Engineer: The target is a Campylobacter beta-lactamase: MRKVILCLILVFNVGFSLDFDKTLDGCIVKSDEKACLKLSAYLEKECENANEAKCFLFADMLQRGLGVEKDVVRAFEIFNKGCENNVSESCYEASVHYLEGKGTSHSFEGSTVTLLKACDLGSKRACQILTYLPQE

The starting minibinder is: MSKKRKKIAKLLKKRLKFLEKLAKKLKKLAKKFKKKRKKNPPGSPFYRLARKLMLFVYFQIDRFNEFAKRNGLYDEVNQ

Predicted starting complex, target first:
Amino acid sequence: MRKVILCLILVFNVGFSLDFDKTLDGCIVKSDEKACLKLSAYLEKECENANEAKCFLFADMLQRGLGVEKDVVRAFEIFNKGCENNVSESCYEASVHYLEGKGTSHSFEGSTVTLLKACDLGSKRACQILTYLPQE
Amino acid sequence: MSKKRKKIAKLLKKRLKFLEKLAKKLKKLAKKFKKKRKKNPPGSPFYRLARKLMLFVYFQIDRFNEFAKRNGLYDEVNQ
């Protein structure tokens, strides 16, 4: 009886994972509010489990207020931690937060340091911006 | 391409052309203020301001281009 209950829990969790692409499309492409609520709850749980790609997506939902109350402070904290863990797109977003003073104090130096790191980690977008910026 | 998509592409193209012109003007100003910064005493606050404004403009250009790419409008917008 314990093994049957454990198998049902595992099947339920697997089924939950299989719905991810539908939920993502419903929220991002179709702007379905219910899909956004499901997506944000799923991504928050995955971020708590140290899934860096899912943390990045959750922080993007936080800064936009999609399926969660908008929270730029929490979004910055997640993007900054992702940057510390060498996630290039998290460094790019942290750079924007530093430049605009969103969820952190305004810091041009923080913005340029994280932008350089994003470029070094393979962000073509960050590298292009740095190409056009006059050097100190 | 639908009439709605053509209208969106036209608005994006106009916005991007404006931002690129602004970036060019800011680059010229930054060069001017960089020369003043190298004088004694060092540094020009206007050079630092120009670099900050350029960074804002280039982030906006990137966001508009990414929007155009996601919607299949990039080539139309950047003709």

Analyst: Every structure and binding effect here is computed rather than measured.

Engineer: What happens to complex formation with F to L at position 56 and Y to Q at position 58?

Analyst: It is predicted to be disfavoured. On the binder's second helix, F56 rests against the target's L99 and E100, and Y58 against I129 and Y132. Losing both rings may strip away useful packing, but the variant has no reliable pose, and neither swap can be singled out. We keep the starting design.

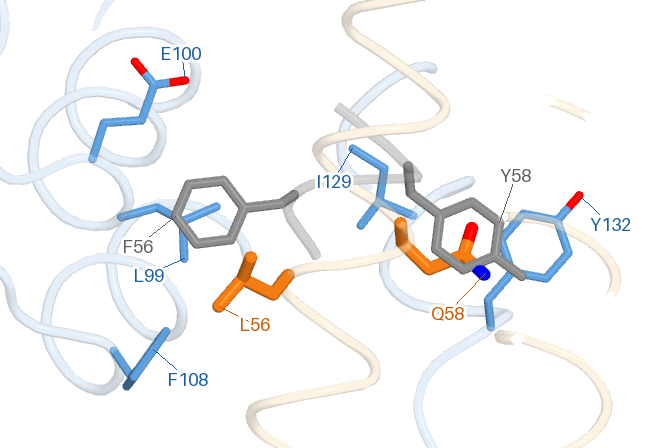
F to L at position 56 and Y to Q at position 58, with old side chains gray, new ones orange, and target residues including L99, E100, I129 and Y132 blue. In every panel, a dashed line is a polar contact in that particular model; the text counts only contacts that most of the models share.

Engineer: Does Y to E at position 47 make a stronger binder than the running best, or a weaker one?

Analyst: A weaker one, by prediction. The binder's Y47 lies against the target's loop residues P134 and E136 and hydrogen-bonds to the backbone of Q135. The variant can't be placed with confidence, but glutamate plausibly gives up ring packing and brings negative charge near E136. Y47 stays.

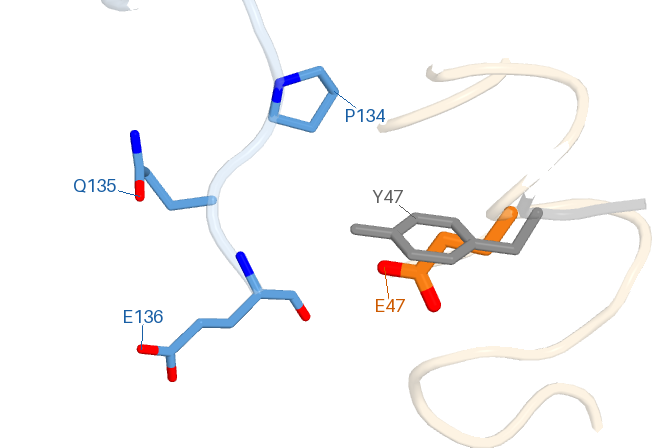
Y to E at position 47, with target P134, Q135 and E136.

Engineer: Does K to E at position 52 do anything to binding at all?

Analyst: Yes, it is predicted to strengthen it greatly. The binder's K52 only leans on the target's F108. E52 keeps that contact and hydrogen-bonds to H106, probably because a carboxylate is a good acceptor for a histidine ring. Elsewhere, binder R48 meets F108, while R51 and E66 lose their packing against target E136 and R125, respectively. This becomes the running best.

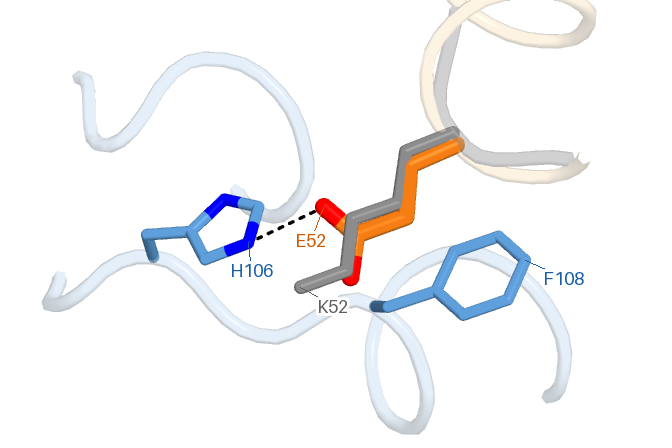
K to E at position 52, with target H106 and F108.

Engineer: With E to A at position 52, is binding tightened or loosened?

Analyst: Loosened a great deal, by the look of the prediction, with no dependable pose. Alanine can't hydrogen-bond to the target's H106 through its side chain and offers F108 little surface, which probably explains the loss.

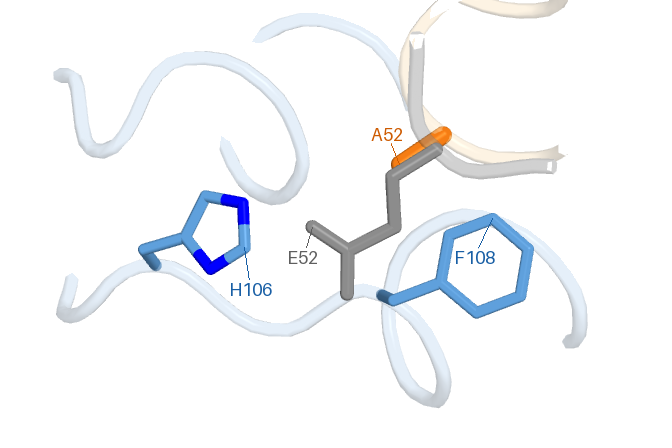
E to A at position 52, with target H106 and F108.

Engineer: How does E to F at position 52 affect recognition of the target?

Analyst: Predicted recognition suffers badly. A ring might seem a natural partner for the target's F108, but no convincing complex emerges. Phenylalanine can't reproduce the hydrogen bond to H106, and bulk apparently doesn't compensate. We keep E52.

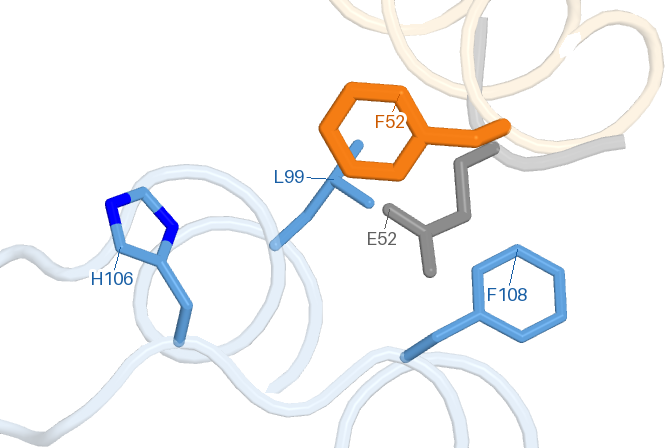
E to F at position 52, with target L99, H106 and F108.

Engineer: What would F to K at position 56 do to complex formation?

Analyst: It is predicted to leave it essentially unaffected. K56 still touches the target's L99, presumably through its hydrocarbon stem, but loses E100, and binder Q60 drops its hydrogen bond to E100 too. Small packing gains by binder Y47, R51 and E66 may offset that. A ring seems dispensable here, but the running best is unchanged.

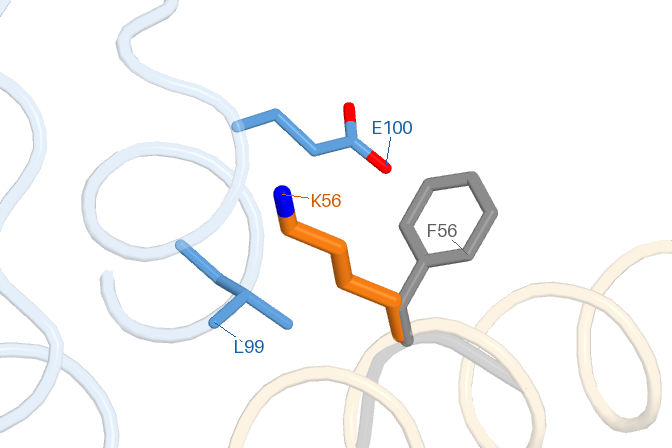
F to K at position 56, with target L99 and E100.

Engineer: Is the variant with A to V at position 30 a stronger binder or a weaker one?

Analyst: A weaker one, as modelled. A30, on the binder's first helix, just grazes the target's P134. Valine makes fuller contact, and binder R51 regains its packing on E136, so the contacts don't explain the loss. Valine's branched side chain suits helices less well than alanine does, which might contribute. A30 stays.

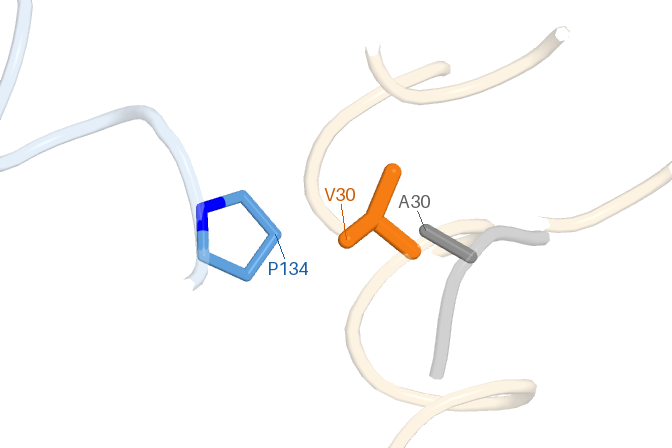
A to V at position 30, with target P134.

Engineer: Do R to I at position 48 and R to L at position 51 change binding at all?

Analyst: Not really, the pair is predicted to be neutral. Both binder positions still touch the target's F108. L51 trades arginine's salt bridge with E136 and hydrogen bond to the P134 backbone for packing against P134. Meanwhile, binder Y47 shifts its hydrogen bond from Q135 to E136, and F56 loses L99. Nonpolar contact may make up for the lost bonds, but we keep both arginines.

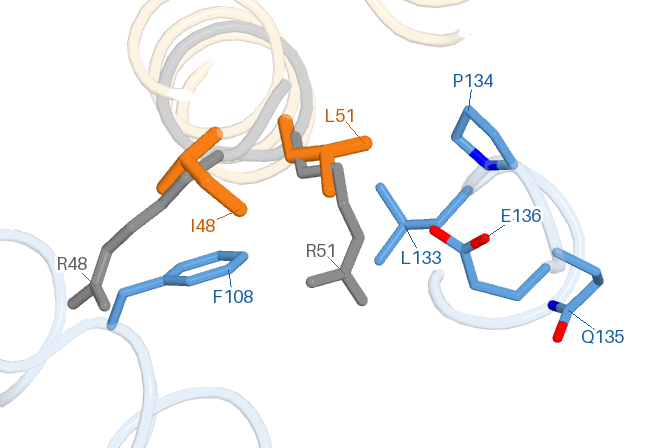
R to I at position 48 and R to L at position 51, with target F108, P134 and E136.

Engineer: Does E to L at position 52 tighten binding or loosen it?

Analyst: It is expected to loosen it sharply, and the pose is uncertain. Leucine is close to glutamate in size but lacks a polar tip for the target's H106. That suggests filling the space beside F108 isn't enough.

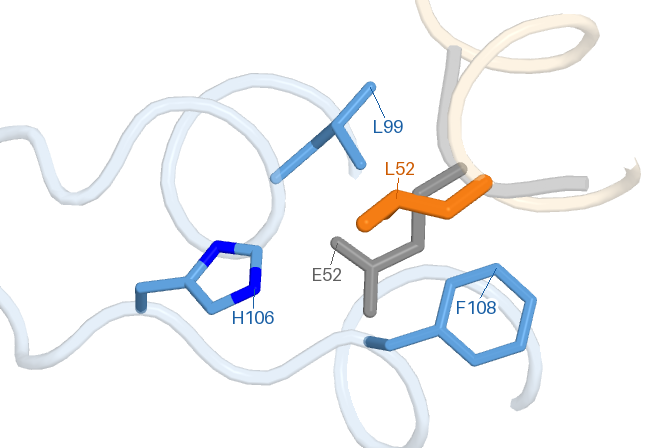
E to L at position 52, with target L99, H106 and F108.

Engineer: Can you help me understand the effect of E to W at position 52 on recognition?

Analyst: Recognition suffers heavily in the prediction, again without a trustworthy pose. Tryptophan can donate a hydrogen bond, but it is bulky and can't act as glutamate's kind of acceptor toward the target's H106. E52 stays.

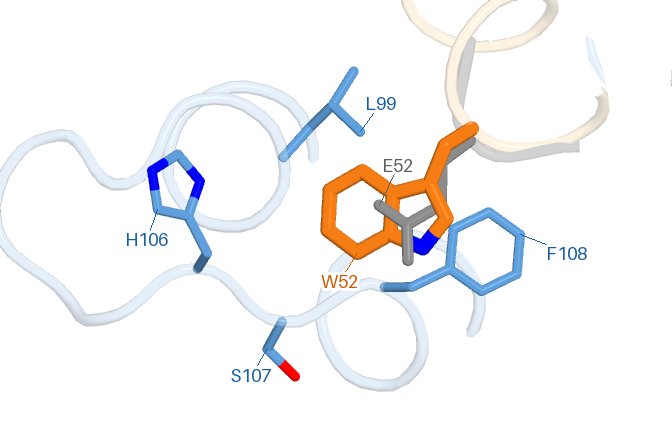
E to W at position 52, with target L99, H106, S107 and F108.

Engineer: What outcome for complex formation follows from R to V at position 51?

Analyst: It is predicted to be about as favourable as before. Valine gives up the salt bridge to the target's E136 and the hydrogen bond to the P134 backbone, but sits against F108 and P134. As with leucine, packing seems able to stand in for those bonds. With nothing gained, R51 stays.

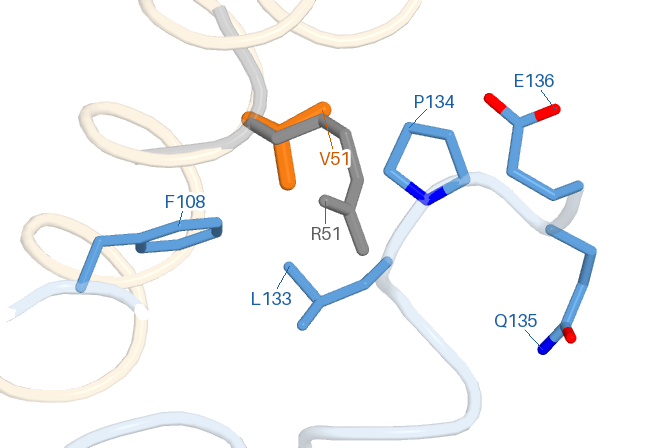
R to V at position 51, with target F108, P134 and E136.

Engineer: Which describes F to H at position 56 together with Y to L at position 58: a stronger binder or a weaker one?

Analyst: A stronger one, according to the prediction. The binder's L58 keeps tyrosine's contacts with target I129 and Y132 and adds L133, so leucine may fit that nonpolar patch better. H56 holds L99 but loses E100, as does binder Q60. Binder R37 gains a hydrogen bond to the E136 backbone, while R51 packs against E136 and M54 against Y132. Neither swap can claim the credit alone, and both enter the running best.

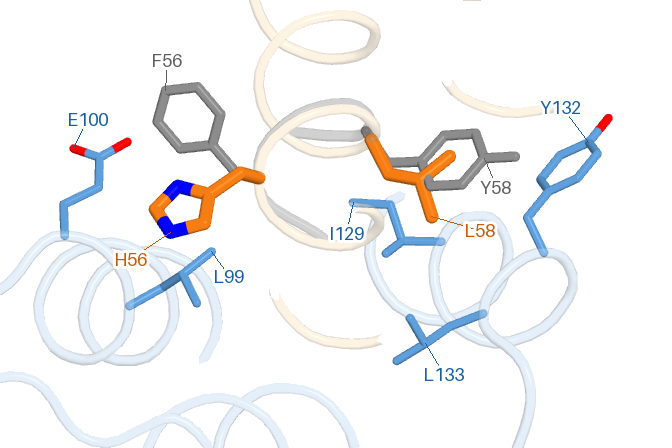
F to H at position 56 and Y to L at position 58, with target L99, E100, I129, Y132 and L133.

Engineer: Does F to E at position 59 have any effect on binding?

Analyst: Yes, it is predicted to weaken it severely. The binder's F59 nestles among the target's Y92, S95, V96, L99, L115 and I129. The variant has no reliable pose, probably because burying a charge in this largely hydrophobic pocket is costly.

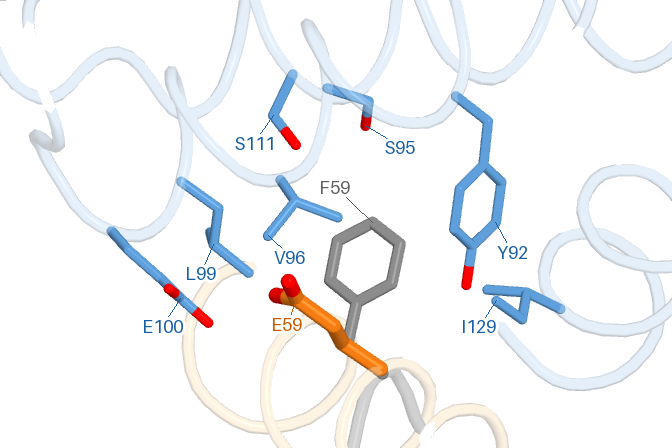
F to E at position 59, overlaid on the earlier design's pose, with target residues including Y92, V96, L99 and I129.

Engineer: And with F to P at position 59, is binding tighter or looser?

Analyst: Much looser, as computed, with no settled placement on the target. Proline is too small to fill the pocket as the ring does, and it lacks the backbone NH a helix needs, so it may also distort the binder's second helix. F59 stays.

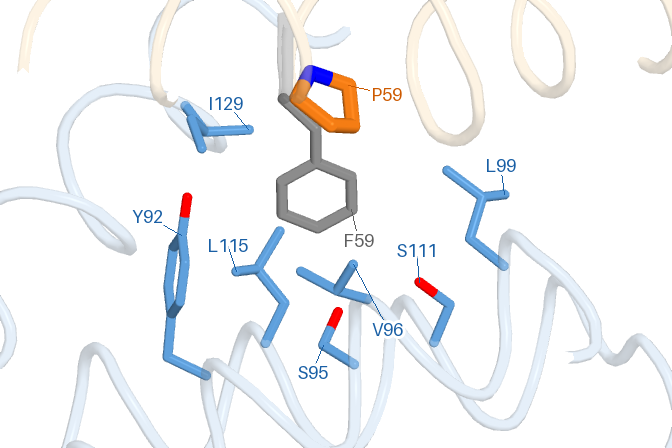
F to P at position 59, overlaid on the earlier design's pose, with target residues including Y92, V96, L99 and L115.

Engineer: How is recognition affected by R to I at position 51 and L to K at position 58?

Analyst: It is predicted to suffer greatly, and the pose is unresolved. In the running best, R51 contacts the target's F108 and the stretch from P134 to E136, while L58 covers I129, Y132 and L133. Since position 51 tolerates valine and leucine in earlier steps, I suspect the charge on K58, though this step doesn't isolate it. Neither swap is kept.

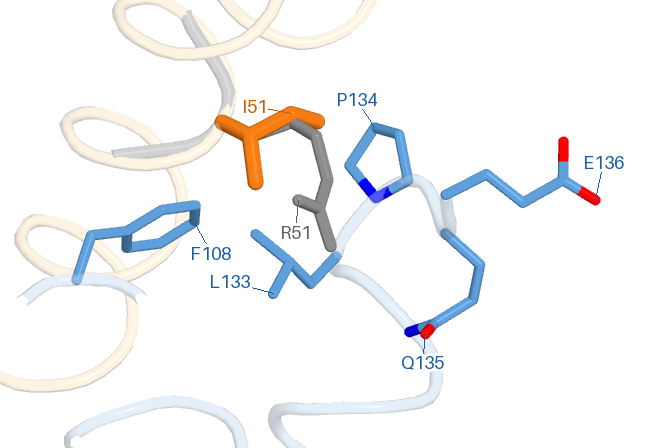
R to I at position 51, overlaid on the earlier design's pose, with target F108 and L133 through E136.

Engineer: What does A to F at position 23 do to complex formation?

Analyst: Complex formation is predicted to be favoured. A23, on the binder's first helix, has no lasting contact with the target, whereas F23 reaches Y132. Contact between those rings seems to outweigh what goes: binder A30 and Y47 come away from P134, and M54 from Y132. This becomes the running best.

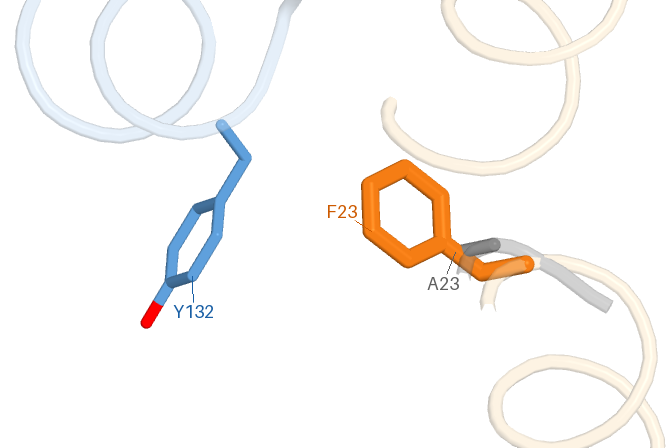
A to F at position 23, with target Y132.

Engineer: Which design comes out best overall?

Analyst: That one, carrying F23, E52, H56 and L58. Its modelled interface is confident, and it is predicted to bind far better than the start: MSKKRKKIAKLLKKRLKFLEKLFKKLKKLAKKFKKKRKKNPPGSPFYRLARELMLHVLFQIDRFNEFAKRNGLYDEVNQ

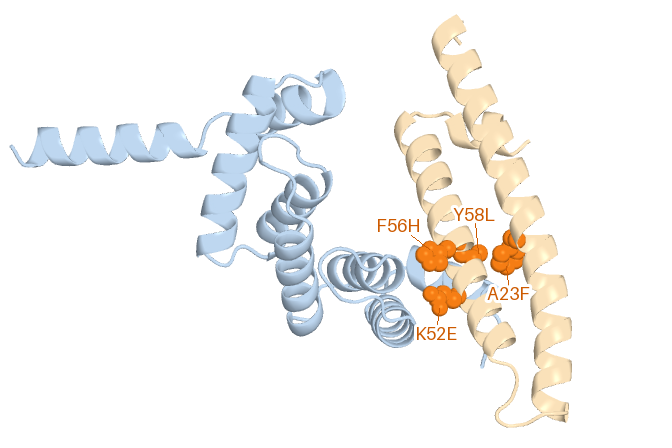
The final complex, with the target pale blue, the binder pale orange, and side chains that differ from the start as orange spheres.

Engineer: So what does this target want from a binder?

Analyst: The predictions favour a helix with F59 in the target's pocket around Y92, V96, L99, L115 and I129, and E52 hydrogen-bonding to H106 beside F108. They also favour a ring at binder position 23 against Y132, and tyrosine over glutamate at 47, beside Q135 and E136. Position 58 appears to suit a hydrophobic side chain such as leucine, though it only ever changes alongside another swap.

Binder positions 51 and 56 are more forgiving: arginine or valine serves at 51, and phenylalanine, lysine or apparently histidine at 56. Binder L55 packs against target L99, F108 and L133, while D62 and R63 form salt bridges with R125 and E100, but their importance is untested.

The predictions argue against charge or proline at 59, alanine or large hydrophobic residues at 52, valine at 30 and, less certainly, glutamine or lysine at 58.